The starting design is a nanobody set against a mostly helical surface of a STAS domain-containing protein from Streptomyces. All structures and outcomes described here are computed predictions that have not been tested by experiment.

Target sequence: MITMDVQCSGGSVLAKVSGNLDDEAGAALQRALEGVTGFERDLMVDLHGMVSMDADGLLHLLDLHRRAEGLGLRVLAIGWQPQPQRLMAEVAGIPGPGSAVGERYALAGFRRLIEERAQRARDRADFAAGWLPRA

Starting nanobody: QVQLVESGGGLVQAGGSLRLSCAASGSTFGINIMGWYRQAPGKQRELVATITSNGYTQYADSVKGRFTISRDNAKNTVYLQMNSLKPEDTAVYYCRHVILTPDDYEEYWGQGTQVTVSS

The two are predicted to dock like this:
Amino acid sequence: MITMDVQCSGGSVLAKVSGNLDDEAGAALQRALEGVTGFERDLMVDLHGMVSMDADGLLHLLDLHRRAEGLGLRVLAIGWQPQPQRLMAEVAGIPGPGSAVGERYALAGFRRLIEERAQRARDRADFAAGWLPRA
Amino acid sequence: QVQLVESGGGLVQAGGSLRLSCAASGSTFGINIMGWYRQAPGKQRELVATITSNGYTQYADSVKGRFTISRDNAKNTVYLQMNSLKPEDTAVYYCRHVILTPDDYEEYWGQGTQVTVSS
């Protein structure tokens, strides 16, 4: 269950998110982008109330970042809690205990690392397929 | 194109155990998140458990301590060991495989396997 409060002020869209970031979060996160007119510069996502994130929530958060960048917004996520940071770090392949990585890498850094890992995995699979050609 | 085939469901008495398997066929190439979801009649599908490619697991509160997710990367297979089953666990269980790609993700679902727990 997720609740979200969205405000637009100056050049920023501010989204305060509470509860669990899960499959139901997609519609709520999309609402943060509904009012964008093209004059905004930032989307700030306040995660202080978001104490848990599952795989579906992760996908929605990455999708929000991707869509916001397509609209010309810089996404700033603040207030990372321990478990969401742990999941992001595990998926992004960041070594170590994971504490404070949300501040260190920000959402853009997480997404970049995830995409780099996905590309390397794709390249390894293509190499293996080419090494073992078949019918 | 990835196909997912679940197995291991069935009828079991309360307190019993089942082990679900989900084998992926076809080429997978990415960082993946494998998981189990379930849907009881008249209810929304819910997350049961997930496991990342490097072994990080998460569980729904209702199954913690009773269910264990695991994976065998060589067989491209994910398992759900279900212990101390309750009538409330009765549902169709679906395997899900999410493959992260450089600019999006792909998701695949199995057809589901019925788990019925009698009181």
């Amino acid at each position: 269950m997720i609740t979200m409060d969205v405000q637009c002020s100056g050049g920023s869209v501010l989204a305060k998110v509470s509860g669990n970031l899960d499959d139901e979060a997609g519609a709520a996160l999309q609402r943060a982008l509904e009012g964008v007119t093209g004059f905004e510069r930032d989307l700030m996502v306040d995660l202080h109330g978001m104490v848990s994130m599952d795989a579906d929530g992760l996908l929605h958060l990455l999708d929000l970042h991707r869509r916001a960048e397509g609209l010309g917004l810089r996404v700033l996520a603040i207030g990372w809690q321990p478990q969401p940071q742990r999941l992001m770090a595990e998926v992004a392949g960041i070594p170590g205990p994971g504490s404070a990585v949300g501040e260190r890498y920000a959402l853009a850094g997480f997404r970049r690392l995830i995409e780099e890992r996905a590309q390397r995995a794709r390249d390894r699979a293509d190499f293996a397929a080419g090494w073992l050609p078949r019918a | 194109q990835v196909q997912l085939v679940e197995s291991g469901g069935g009828l079991v008495q309360a307190g019993g155990s089942l082990r679900l398997s989900c084998a992926a066929s076809g080429s997978t190439f990415g960082i993946n998140i494998m998981g189990w979801y379930r849907q009881a009649p008249g209810k929304q599908r819910e997350l049961v458990a997930t496991i990342t490619s490097n072994g990080y697991t998460q569980y729904a509160d209702s199954v913690k301590g009773r269910f264990t997710i695991s994976r065998d990367n060589a067989k491209n297979t994910v398992y759900l060991q279900m212990n101390s089953l309750k009538p409330e666990d009765t549902a169709v269980y679906y395997c899900r495989h999410v493959i992260l790609t450089p600019d999006d993700y792909e998701e695949y679902w199995g057809q589901g396997t019925q788990v019925t727990v009698s009181s």

Residues are numbered sequentially along each chain, without an antibody numbering scheme. The binder's CDR3 lies across the target's Leu59 and reaches Arg66 and the helix carrying Ile114, which CDR1 also meets. CDR2 rests on the helix that includes target residues Gln83 through Glu90. The framework contributes too: the binder's Leu47 lies against the target's Asp54, and its Tyr37 joins CDR3's Arg96 in holding the target's Asp56. Each variant is compared with the parent sequence, the best design up to that point.

## Variant 1: I33W

The binder's Ile33, in CDR1, rests against the target's Ala55. The mutation I33W is predicted to impair binding severely, and the parent sequence stays.

No reliable binding arrangement emerges. Tryptophan's rigid double ring is much larger than isoleucine, and there is probably too little room for it against this helix.

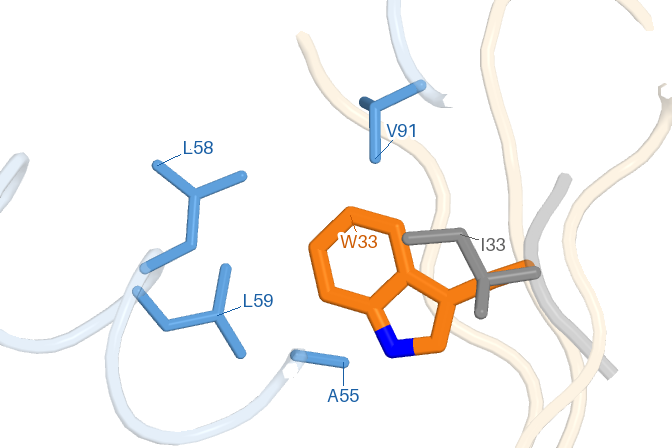
I33W is shown near the target's Ala55, Leu58, Leu59 and Val91, with the old side chain gray, the new one orange and target residues blue. Throughout, dashed lines are the polar contacts of just the one model drawn; only those that persist from model to model count as bonds in the text.

## Variant 2: N54K/V98F

Asn54 in CDR2 hydrogen-bonds to the target's Glu90, including its backbone, while Val98 in CDR3 contacts the target's Leu59. With N54K/V98F, the binder is expected to bind much less tightly, so neither mutation is kept.

The complex cannot be modelled with confidence. Lysine might seem a natural partner for glutamate, but it may be too long for this spot, and phenylalanine may crowd Leu59. Either mutation, or both, could be responsible.

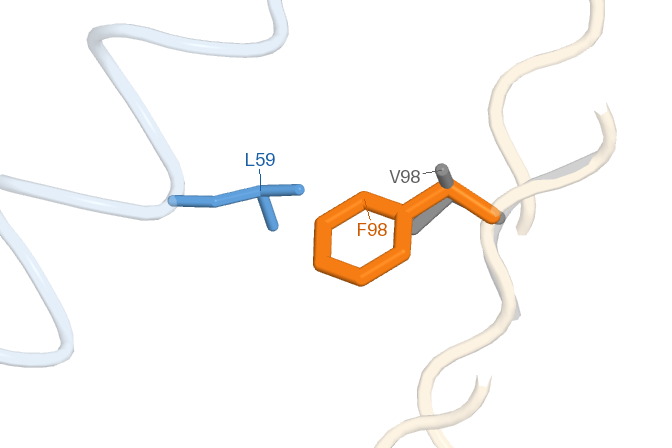
V98F is shown beside the target's Leu59, with the variant laid onto the parent's pose.

## Variant 3: Y56F

Tyr56 in CDR2 lies against the target's Arg86, Leu87 and Glu90 and hydrogen-bonds to its Gln83. Once Y56F is introduced, the binder is predicted to hold the target far more loosely, and the mutation is dropped.

The binder's placement becomes uncertain. Phenylalanine lacks only tyrosine's hydroxyl, which suggests that the bond to Gln83 helps fix CDR2 in place.

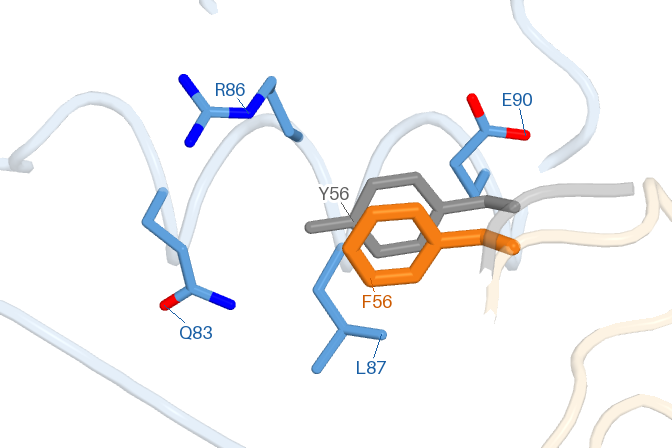
Y56F is shown with the target's Gln83, Arg86, Leu87 and Glu90.

## Variant 4: V98I

The binder's Val98 makes a nonpolar contact with the target's Leu59. Following V98I, the binder is expected to bind more strongly, and this variant becomes the parent sequence.

Ile98 keeps the same partner. Isoleucine retains valine's branching near the backbone and adds one carbon, which plausibly fills the space beside Leu59 more completely.

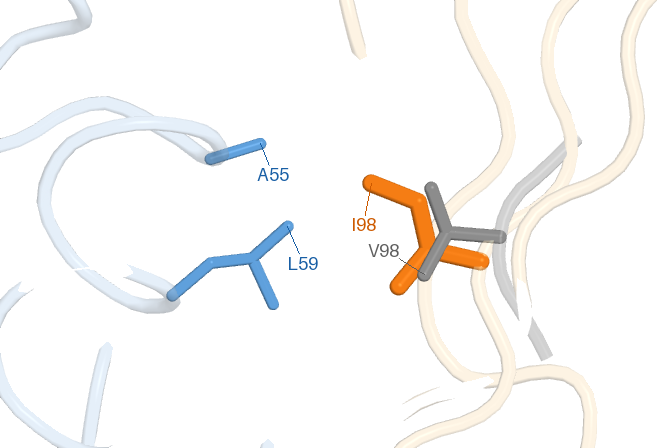
V98I is shown with the target's Ala55 and Leu59.

## Variant 5: T52V/N54S

In the current parent, CDR2's Thr52 only grazes the target's Leu87, Glu90 and Val91, and Asn54 now just brushes Glu90. For T52V/N54S, the predicted change in binding is an increase, and both mutations are carried forward.

Val52 settles against Val91, and Ser54 hydrogen-bonds to Glu90. Replacing threonine's hydroxyl with a methyl should suit a nonpolar neighbor, while the short serine may meet the glutamate at a better distance. Their contributions cannot be separated. The gain comes even though the binder's Phe29 leaves the target's Arg122, and its Pro102 and Asp103 lose polar contacts with the target's Arg111.

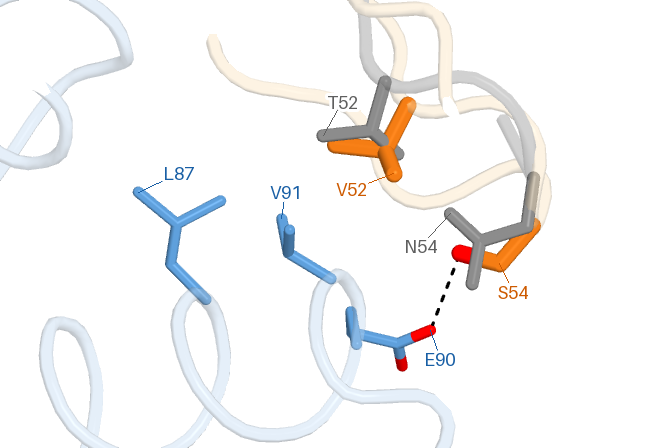
T52V/N54S is shown with the target's Leu87, Glu90 and Val91.

## Variant 6: D103N/D104A

In CDR3, Asp103 hydrogen-bonds through its backbone to the target's Arg66, which Asp104 touches only lightly. The double mutation D103N/D104A has essentially no net effect on predicted binding, and the parent sequence is retained.

Asn103 preserves the backbone bond, while Ala104 has no lasting contact. A main-chain bond can survive a change of side chain, which may explain why removing two negative charges matters so little here.

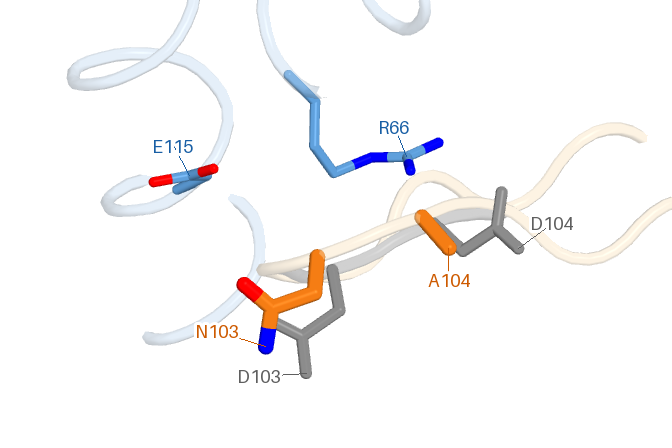
D103N/D104A is shown with the target's Arg66 and Glu115.

## Variant 7: Y105G

Tyr105 in CDR3 lies against the target's Leu59. With Y105G, the binder is expected to bind far less tightly, and the variant is set aside.

Gly105 makes no steady contact. The binder's Phe29 picks up the target's Ala121 and Arg122, and its Val52 picks up Glu90, but these do not compensate. Removing the ring probably uncovers part of Leu59, and glycine may also loosen the loop.

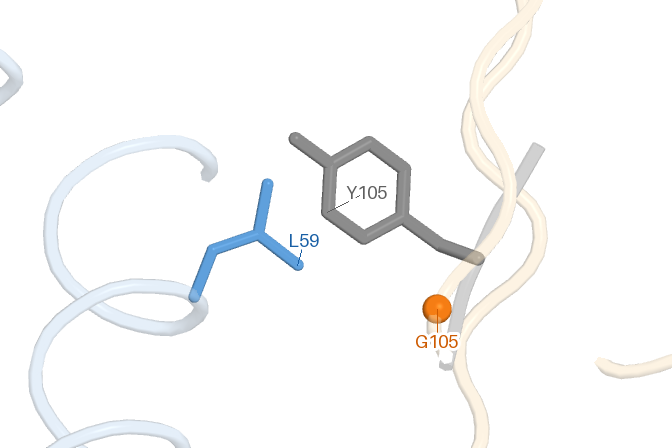
Y105G is shown beside the target's Leu59.

## Variant 8: R96I

Arg96, at the base of CDR3, forms a salt bridge with the target's Asp56. Once R96I is made, predicted binding is much looser, so the arginine stays.

No dependable pose is found. Isoleucine offers neither charge nor hydrogen bonds, and covering an aspartate without its counter-charge is likely to be costly.

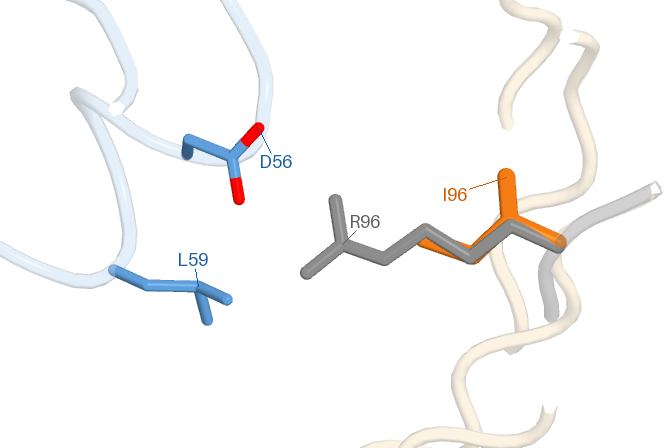
R96I is shown with the target's Asp56 and Leu59, the variant laid onto the parent's pose.

## Variant 9: G26S

Gly26 in CDR1 has no regular contact with the target. Following G26S, the binder is predicted to bind about as strongly as before, and the parent sequence is unchanged.

Ser26 also stays clear of the target, which probably explains the tolerance. The binder's Phe29 gains a contact with the target's Ala121, without evident benefit.

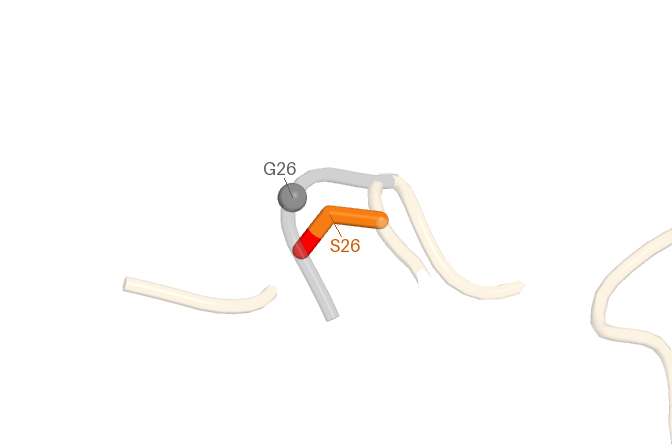
G26S is shown with no target residue close enough to be drawn.

## Variant 10: Y105N

The binder's Tyr105, which covers the target's Leu59, now becomes asparagine. The computed change for Y105N is a large decrease in binding, and the mutation is discarded.

The binder adopts a different pose, with Asn105 lying against the target's Arg67 and hydrogen-bonding to its side chain and backbone. New hydrogen bonds are therefore no guarantee of improvement. Together with Y105G, this suggests that position 105 needs a large ring against Leu59.

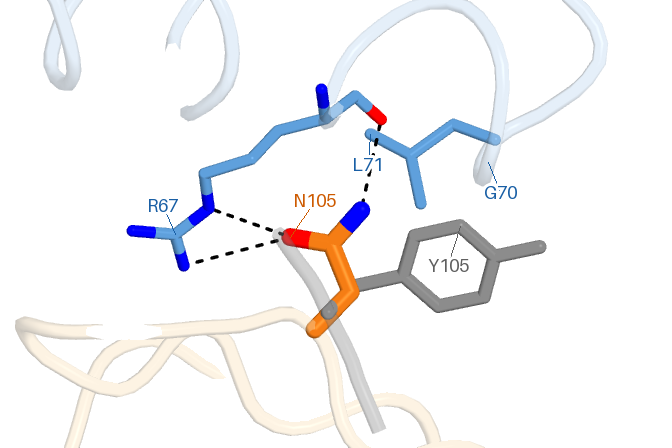
Y105N is shown with the target's Arg67, Gly70 and Leu71, the parent binder laid onto the new pose.

## Variant 11: V52I/R96D

The binder's Val52 contacts the target's Val91, and its Arg96 pairs with the target's Asp56. Introducing V52I/R96D is predicted to impair binding greatly, and neither mutation is adopted.

The binder has no trustworthy placement. Aspartate at 96 would replace attraction to Asp56 with repulsion. Since R96I shows that losing the arginine can be enough, this is the likelier cause, and the effect of Ile52 remains unknown.

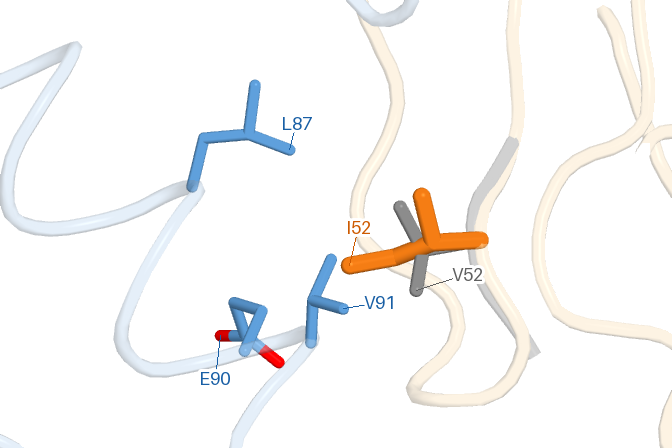
V52I is shown with the target's Leu87, Glu90 and Val91, the variant laid onto the parent's pose.

## Variant 12: Y56H/T101Y

The binder's Tyr56 bonds to the target's Gln83 and lies along Arg86, Leu87 and Glu90, while Thr101 in CDR3 contacts the target's Arg122. With Y56H/T101Y, the binder is expected to bind much less tightly, and the parent sequence stands.

His56 keeps Arg86 and Glu90 but loses Gln83 and Leu87, and Tyr101 merely brushes the target's Ile114. The binder's Val52, Ser53 and Pro102 gain contacts with the target's Glu90, Arg117 and Arg111, respectively, without rescuing it. Losing the Gln83 bond fits the Y56F result, although T101Y may share the blame.

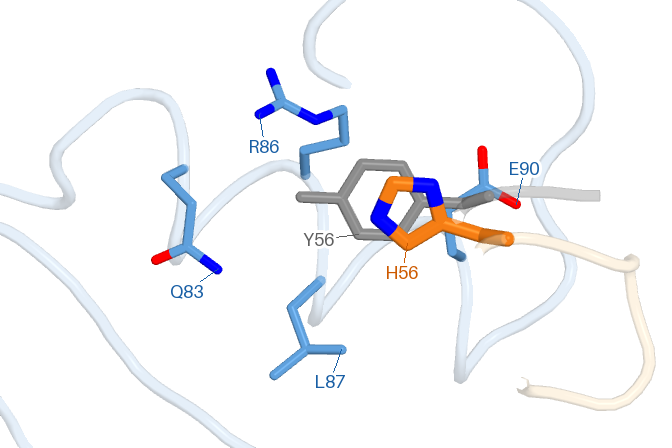
Y56H is shown with the target's Gln83, Arg86, Leu87 and Glu90.

## Variant 13: N32H

Asn32 in CDR1 makes no sustained contact with the target. With N32H in place, the binder is predicted to hold the target much as before, and the mutation is not kept.

His32 likewise finds no partner, so the side chain here appears to contribute little.

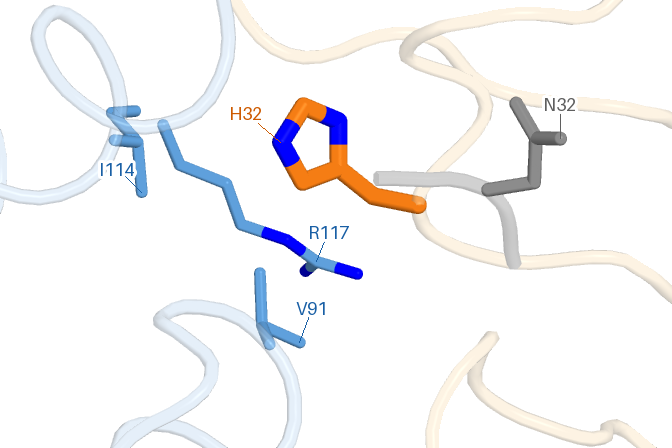
N32H is shown with the target's Val91, Ile114 and Arg117.

## Variant 14: T28S

Thr28, also in CDR1, does not consistently touch the target. Following T28S, the binder is expected to bind about as strongly, and the parent sequence remains.

Ser28 just grazes the target's Ala125. Removing a methyl at the rim of the interface probably changes too little to matter.

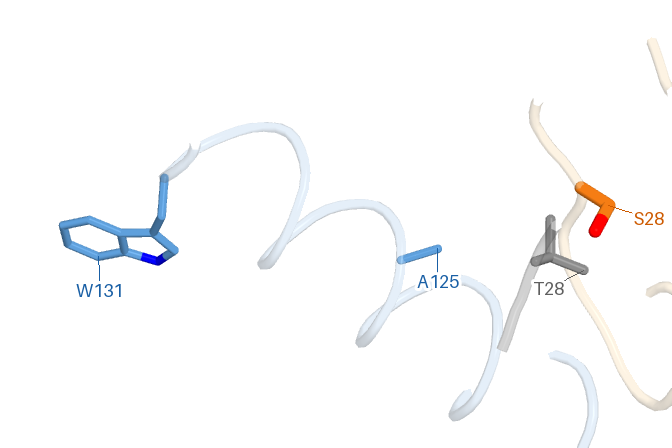
T28S is shown with the target's Ala125 and Trp131.

## Variant 15: L100F

Leu100 in CDR3 rests against the target's Ile114. For L100F, the predicted change is an increase in binding, and the variant becomes the parent sequence.

Phe100 keeps Ile114 and also reaches the target's Leu59 and Val91. The broader ring appears to fill a nonpolar hollow between helices that leucine only partly occupies. The binder's Pro102 gains a contact with the target's Arg122, and its Tyr105 hydrogen-bonds to the target's Asp63. The binder's Asp104 also comes close to Asp63, a potentially repulsive pairing that does not cancel the gain.

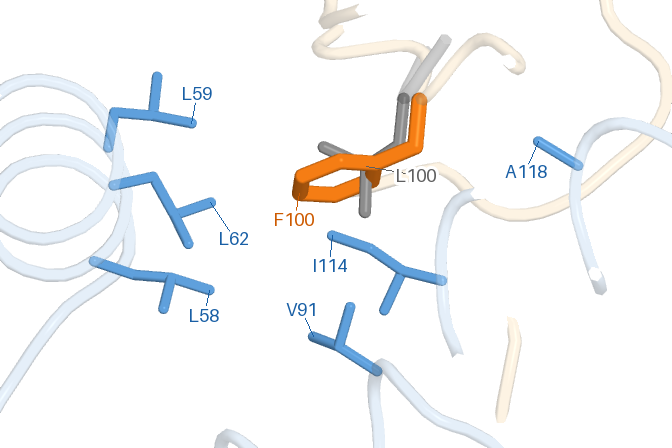
L100F is shown with the target's Leu58, Leu59, Leu62, Val91, Ile114 and Ala118.

## What the target wants

The best design overall carries T52V/N54S/V98I/L100F. It is predicted to bind far better than the starting nanobody, and its interface is modelled with confidence.

Final nanobody: QVQLVESGGGLVQAGGSLRLSCAASGSTFGINIMGWYRQAPGKQRELVATIVSSGYTQYADSVKGRFTISRDNAKNTVYLQMNSLKPEDTAVYYCRHIIFTPDDYEEYWGQGTQVTVSS

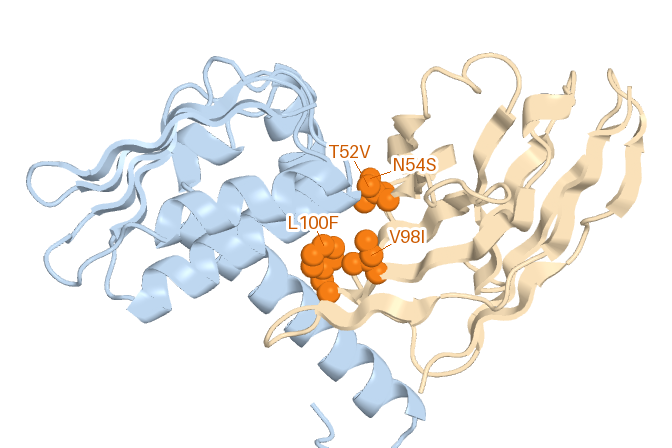
The final complex is shown with the target pale blue, the binder pale orange and the side chains that differ from the start as orange spheres.

The predictions favor closely fitted cover for the target's nonpolar Leu59, Val91 and Ile114. On the binder, that means isoleucine at 98, phenylalanine at 100 and a large ring such as tyrosine at 105. They also favor a small nonpolar valine at 52 together with a short hydrogen-bond donor, serine, at 54 facing the target's Glu90, although these were tried only as a pair.

Two polar anchors appear especially important: the binder's Arg96 against the target's Asp56, supported by framework Tyr37, and its Tyr56, whose hydroxyl reaches the target's Gln83.

The predictions argue against removing either anchor, shrinking Tyr105 or placing tryptophan at 33. Lysine at 54 combined with phenylalanine at 98 is also disfavored. Binder positions 26, 28, 32, 103 and 104 tolerate the substitutions tried but gain nothing from them. Added bulk appears to help where nonpolar space is available and the anchors stay intact.